# Mutating a minibinder against the oxidoreductase YkuV

YkuV is a bacterial thiol-disulfide oxidoreductase. The site considered here consists mostly of loops, bordered by helices and a strand.

Target sequence: MPMRVGTSFPGLEGATQWIGVETAPQLSIGQPILIHFWAVSCHICHETMSEVIRYRDMYVPQGLQLISVHMPRYEADTELQKVFEDIQTYGMTQTIAVDNMHKVAELYQNEFVPAYFLFDREGNLKFRAAGDKGLQNVGKKLEELFA

Starting minibinder, 73 residues: MERFYRMIYNFLELLDPEDAREFERFLRKDFREARHNRRAFRRFMRQMQRLMERLAGVQPPPPDFYEEEFFGQ

A model of the two together, with the target as the first chain:
């Protein structure tokens, strides 16, 4: 069953590694959270990455807490060097969780990439989206949260 | 099998009614045979992945991620 709107933020337990921080980040109560799933083998993820970065640059200074979660599609995707290459290529300076065991994905019941889970200031799921078509709607929800 | 069917259900929830009907027609046409043959399953999964990209712009894990649930005994 997919995660319902109104579900409390389930955390990020089970990530195999963190990049950009040494340990799992302590997320602030009272500020929105955007969880972004991607994979290095996902061409649609790459094609939409510039828009994710634009939302980061626009809203993280206003308090948005963005975590990008690498969810491998193939065994070869688990190689950290490939994740580092994506981070460099796309300027992904946000906090990165590496989910080589799919434990974070299981918390979110997420099966495909790219996927987006937006939590409001109360820590409840406001909006869930996937794909390039869903990303435009994430932008509208961010406008609402920071209006 | 549980993971595969969960993925199907979660994908259908992304779709408007017309696209969901198209995806359901694809499933009815091709999935029954695919359950019993590794080659047919992989073919079905590649067709499904192309359809998922077209309808919603998403990419699932590849066929062998789910293959073990059907043929791994």
């Amino acid at each position: 069953m997919p995660m319902r709107v109104g579900t409390s933020f389930p955390g990020l337990e089970g990530a195999t590694q963190w990049i950009g921080v040494e340990t799992a980040p302590q997320l602030s109560i009272g500020q929105p959270i955007l969880i972004h799933f991607w994979a290095v083998s996902c061409h649609i993820c790459h094609e939409t990455m510039s828009e994710v970065i634009r939302y980061r640059d626009m809203y993280v200074p206003q308090g948005l807490q963005l975590i990008s979660v690498h969810m491998p599609r193939y065994e070869a995707d688990t190689e950290l060097q490939k994740v580092f290459e994506d981070i460099q290529t796309y300027g992904m300076t946000q906090t990165i969780a590496v989910d080589n065991m799919h434990k974070v994905a299981e918390l979110y019941q997420n099966e495909f990439v790219p996927a987006y889970f937006l939590f409001d200031r109360e820590g409840n799921l406001k909006f869930r989206a996937a794909g390039d078509k869903g990303l435009q709607n994430v932008g509208k929800k961010l406008e609402e949260l920071f209006a | 099998m549980e993971r595969f069917y969960r993925m199907i259900y979660n994908f259908l929830e992304l779709l408007d009614p017309e696209d969901a009907r198209e995806f359901e027609r694809f499933l009815r046409k091709d999935f029954r045979e695919a359950r019993h043959n590794r080659r047919a399953f992989r073919r079905f999964m590649r067709q499904m992945q192309r359809l998922m990209e077209r309808l919603a712009g998403v990419q699932p894990p590849p066929p062998d991620f789910y293959e073990e649930e059907f043929f791994g005994q």

All structures and binding outcomes described here are computed predictions, not measurements.

At the outset, binder helix 1 places R6 in salt bridges with target E106 and E111, while N10, F11 and L14 gather around target F112. Helix 3 reaches target H43 and I44, the following loop runs past target V113, R73 and Y74, and helix 4 meets target H102.

Each mutant is made from the best design so far, called the parent. Residues belong to the binder unless marked as the target's.

## P60E

Replacing the loop residue P60 with glutamate makes the modelled interface deteriorate. The backbone hydrogen bond to target R73 survives, and E60 adds contact with target F112, but N10, P62 and F65 each lose packing. Proline restricts backbone rotation, so it may help hold this loop in position.

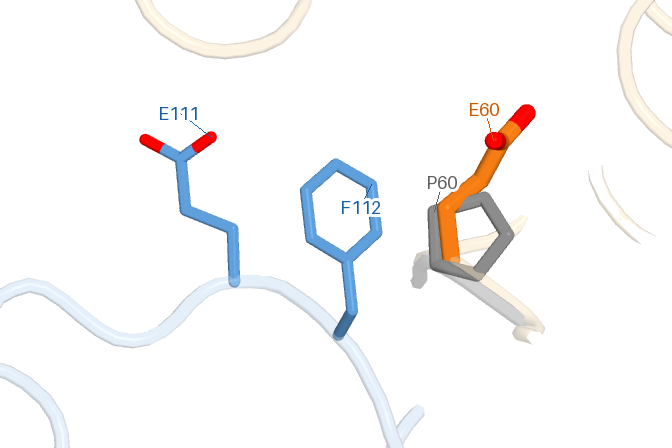
P60E beside target E111 and F112, with the old side chain gray, the new one orange and target residues blue. These views use one predicted model apiece and draw its polar contacts as dashes; the text follows the consensus of the predictions, so the two can differ.

## N10Y

The N10Y mutant, altered in helix 1, is about level with the parent. Tyrosine keeps the packing against target P2 and F112 and reaches target R128, but gives up asparagine's hydrogen bond to the backbone of target Q109. Although R3, R6 and Y66 also gain contacts, the changes appear to cancel, and N10 stays.

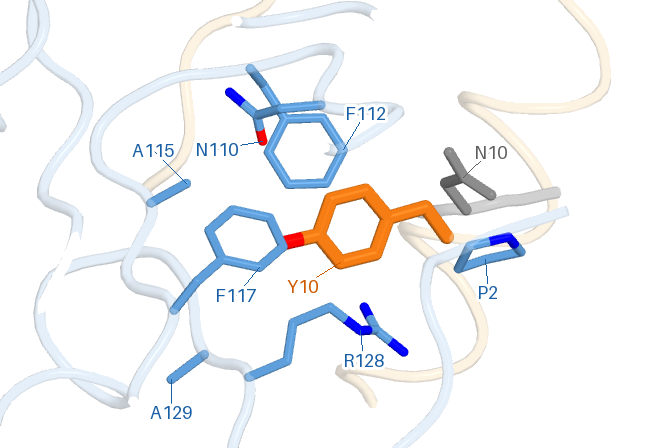
N10Y among target residues including P2, F112 and R128.

## V58M

With methionine in place of V58 in the loop, the design is inferior by the score. Both side chains rest against target F112 and A130. However, R6 loses its salt bridge to target E106, and N10 its contacts with target Q109 and F112. The longer side chain may disturb the seating of helix 1.

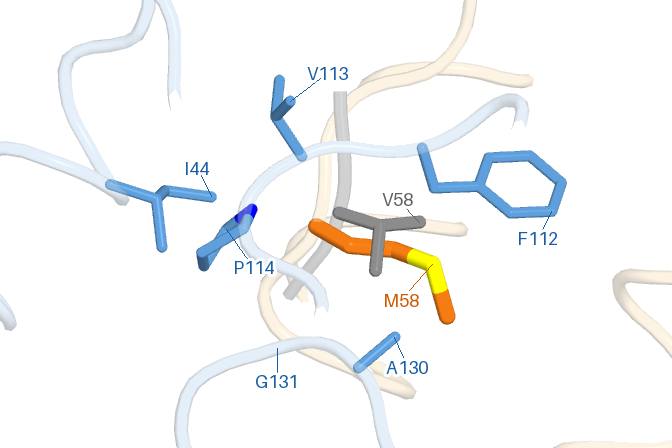
V58M near target F112, V113 and A130.

## E53N

The modelled interface deteriorates when E53 in helix 3 becomes asparagine. The shorter, neutral side chain still touches target I44 but makes no hydrogen bond to target H43. Q59 also loses its packing and hydrogen bond with target I44, so part of the cost may arise in the loop.

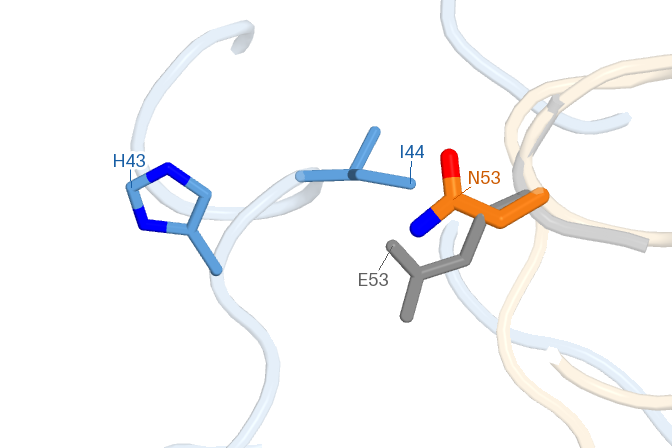
E53N with target H43 and I44.

## M52F

M52F, also in helix 3, leaves the score essentially unchanged. Methionine only grazes target F112, whereas phenylalanine packs against it. That aromatic contact is perhaps offset by the loss of hydrogen bonds from E53 to target H43 and from the L55 backbone to target K133. The starting design remains the parent.

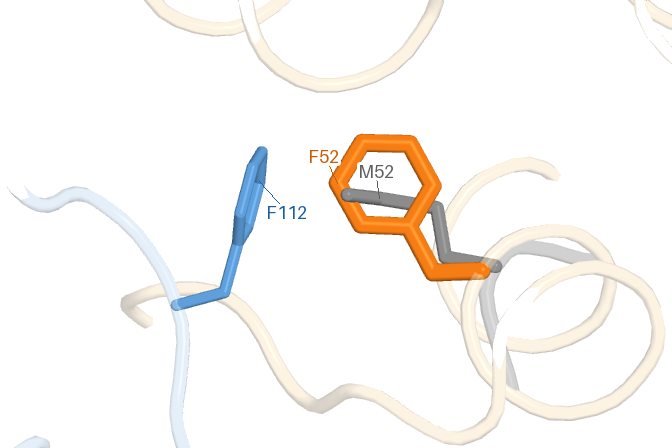
M52F beside target F112.

## A56G

When A56 in helix 3 becomes glycine, the modelled interface improves. Alanine makes only marginal contact with target A130, G131 and D132, and glycine merely brushes the first two. Elsewhere, N10 and L14 engage target R128 and R6 meets target Q109, while L55 and P62 lose contacts.

Glycine's small size and backbone freedom may let the binder settle differently, although its own contacts do not explain the gain. A56G is carried forward.

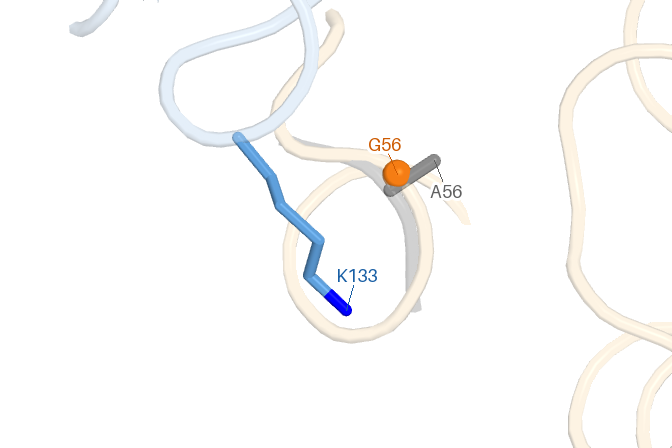
A56G with target K133.

## P60Q

The loop mutant P60Q is far inferior to the new parent by the score. Glutamine preserves the backbone hydrogen bond to target R73, but the contacts recently gained with target Q109 and R128 disappear. As with glutamate, the likely cause is the loss of proline's constraint on the loop.

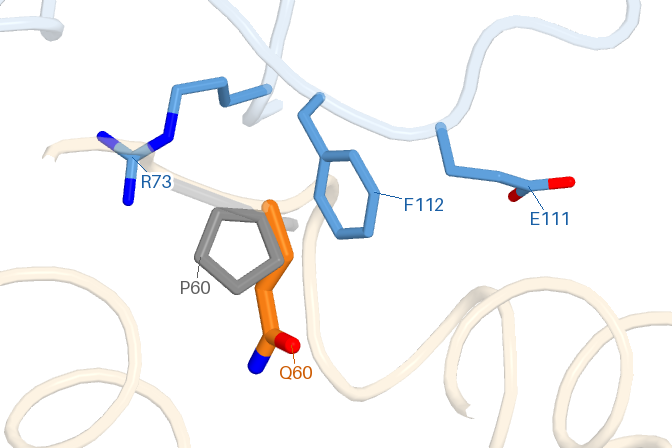
P60Q near target R73, E111 and F112.

## R3E

R3E reverses a charge in helix 1, and the modelled interface deteriorates sharply. Neither side chain makes much contact with target E111 here, but R6 loses its salt bridge to target E106, and both R6 and N10 lose contacts with target Q109. A plausible reading is that this acidic patch repels glutamate, since charges act beyond touching distance.

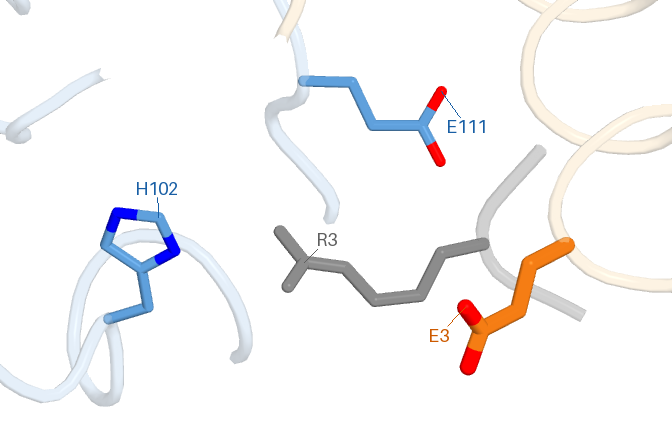
R3E with target H102 and E111.

## P62S

Serine in place of the loop residue P62 gives a mutant that is superior by the score. Like proline, it lies against target Y74, but it adds hydrogen bonds to the backbone of target R73 through both its own backbone and its side chain. F65 also gains packing against target R73, though helix 1 loses some contacts.

Serine offers an amide hydrogen and a hydroxyl, both absent from proline, which probably suit this exposed stretch of target backbone. The parent now carries A56G and P62S.

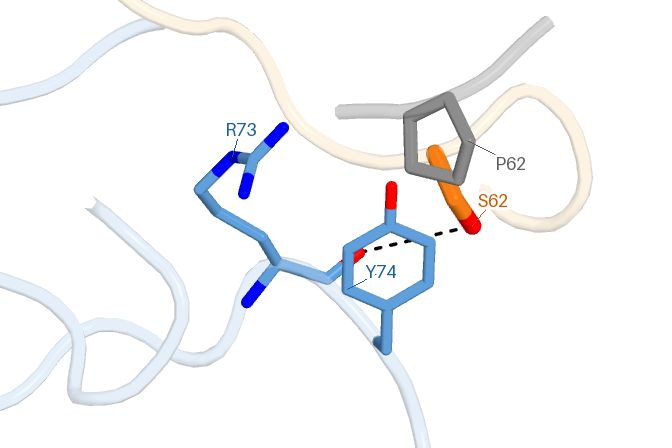
P62S beside target R73 and Y74.

## R3Y

The helix 1 mutant R3Y is inferior by the score. In the current parent, R3 forms a hydrogen bond with target H102 and a salt bridge with target E111. Tyrosine keeps neither, suggesting that bulk and a hydroxyl cannot replace a positive charge here.

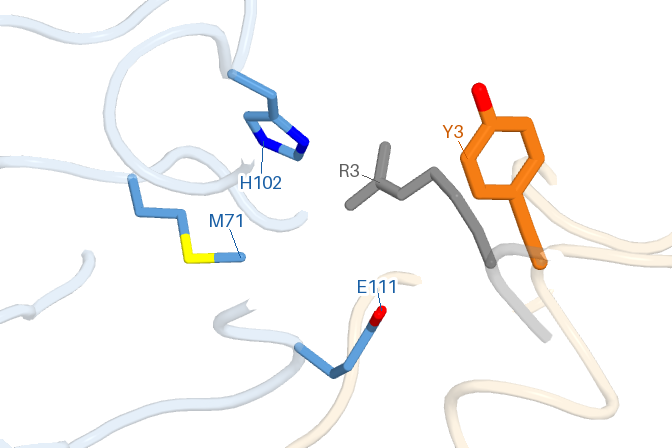
R3Y near target M71, H102 and E111.

## Q59L

Changing Q59 in the loop to leucine makes little difference to the score. Glutamine's hydrogen bonds to the backbone of target H43 and I44 vanish, but leucine retains packing against target C42, I44 and R73 and the main-chain hydrogen bond with target V113. A new hydrogen bond from Q49 to target R73 may compensate. The mutation is not kept.

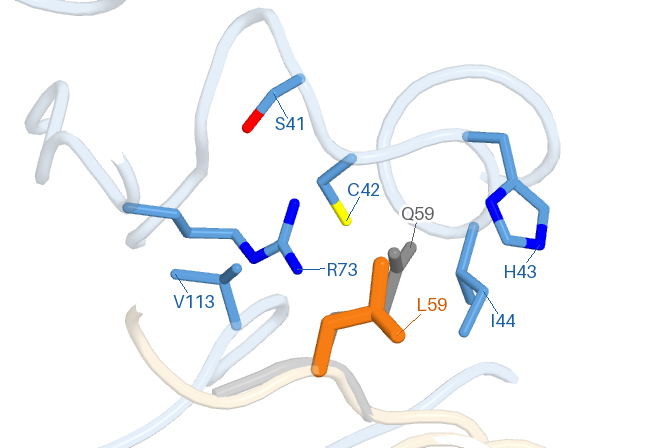
Q59L with target C42, H43, I44, R73 and V113.

## Q59Y and P61L

The loop mutations Q59Y and P61L are made together, and the modelled interface improves. Y59 loses glutamine's side-chain hydrogen bonds but keeps its packing partners and the backbone bond to target V113. Where P61 only skims the surface, L61 packs against target M71, R73 and H102. Q49 gains a hydrogen bond to target R73, while L14 leaves target A130.

Leucine's greater reach is a plausible contributor, but neither mutation is tested alone, so the gain belongs to the pair. Both join the parent.

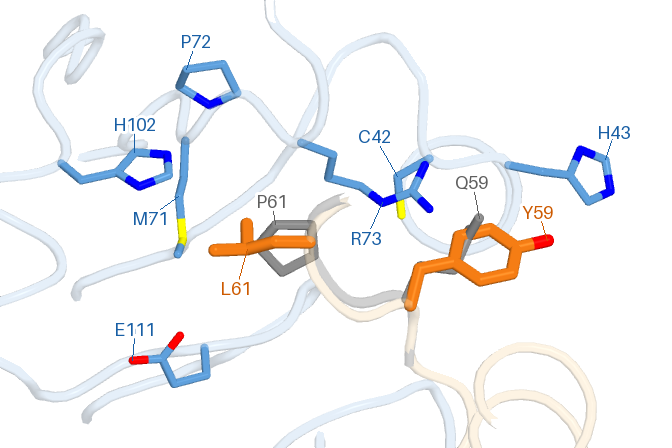
Q59Y and P61L among target residues including C42, H43, M71, R73 and H102.

## E53L

E53L in helix 3 is comparable to the parent by the score and is not retained. By this stage E53 has no hydrogen bond to target H43 and simply rests against target I44. Leucine does the same, so the negative charge appears dispensable in this parent.

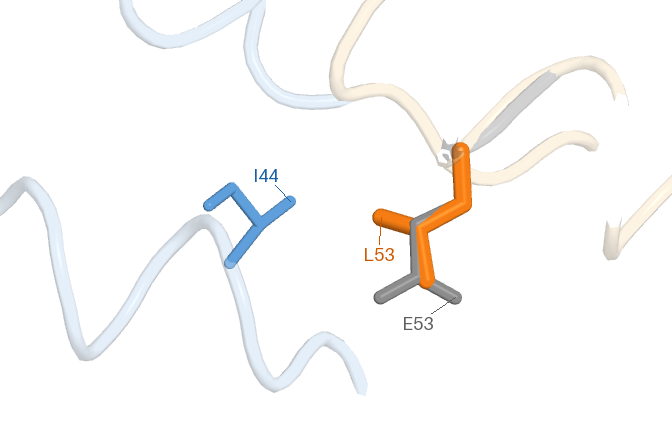
E53L beside target I44.

## R3A

Trimming R3 to alanine causes the modelled interface to deteriorate. The hydrogen bond to target H102 is lost, along with the salt bridge and packing against target E111, and Y66 loses its hydrogen bond to that same glutamate. This again points to a need for a long, positive side chain.

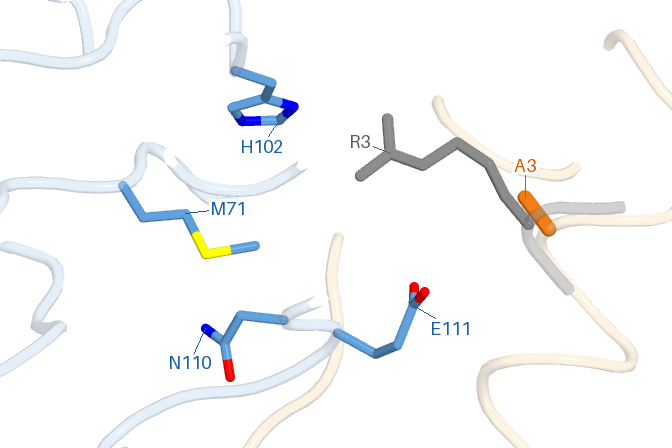
R3A near target M71, H102, N110 and E111.

## Y59R

The score holds about steady with the loop mutation Y59R. Arginine loses contact with target H43 and brings a like charge close to target R73, yet it keeps the packing against target C42, I44 and R73 and the backbone bond to target V113. These shared features seem to matter more than the tip of the side chain. Y59 stays.

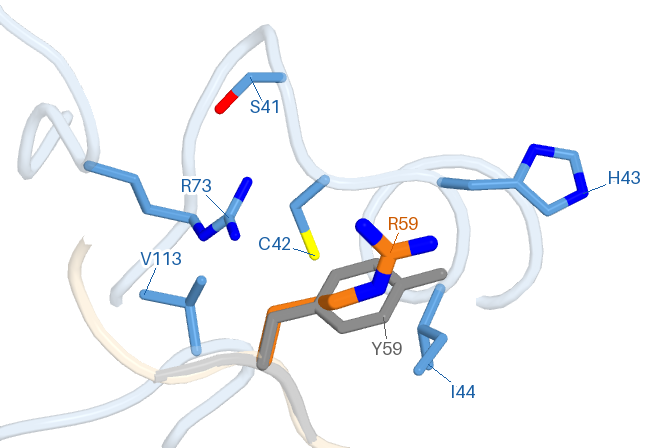
Y59R with target C42, H43, I44, R73 and V113.

## P60V

Valine at loop position 60 yields a mutant inferior by the score. It keeps the backbone bond to target R73 and adds contact with target F112, but R3 and R6 lose packing against target E111, and Q49 its bond to target R73. Acidic, polar and hydrophobic replacements all fare poorly, supporting a conformational role for proline.

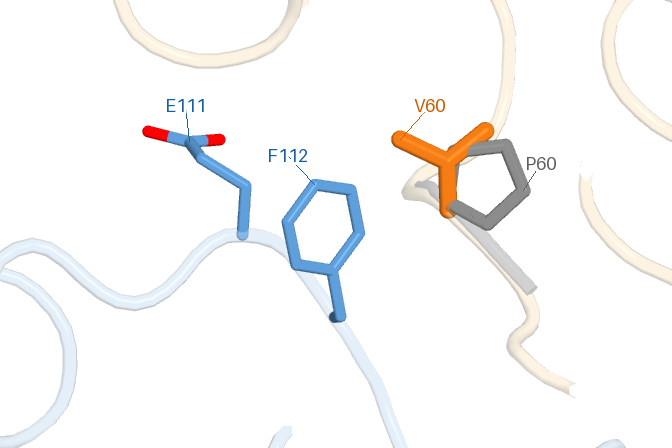
P60V beside target E111 and F112.

## The final design

The best design combines A56G, Q59Y, P61L and P62S. It is far superior to the starting design by the score, and its interface is predicted with confidence.

Final sequence: MERFYRMIYNFLELLDPEDAREFERFLRKDFREARHNRRAFRRFMRQMQRLMERLGGVYPLSPDFYEEEFFGQ

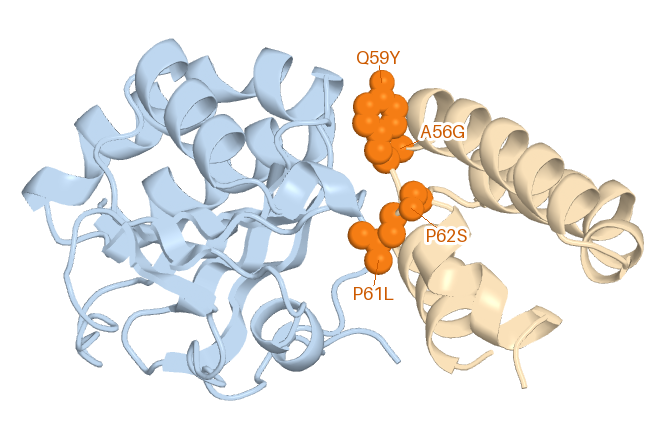
The final complex, with the target pale blue, the binder pale orange and side chains that differ from the start as orange spheres.

## What YkuV wants from a binder

In helix 1, the predictions favor arginines at positions 3 and 6, facing the acidic patch of target E106 and E111. Target F112 is surrounded by N10 and the hydrophobic F11, L14, M52 and V58, while the aromatic F65 covers target R73, Y74 and H102.

Approaching and within the loop, they favor glycine at 56, compact valine at 58, proline at 60 and a small hydrogen-bonding residue, serine, at 62. Position 59 accepts varied side chains long enough to pack against target C42 and I44, and tyrosine there is favored jointly with leucine at 61.

The predictions argue against removing or reversing the charge at 3, lengthening 58 to methionine, replacing P60, or shortening 53 to asparagine. Added contact with target F112 does not by itself improve predicted binding, so each mutation is best judged by what it also costs elsewhere in the interface.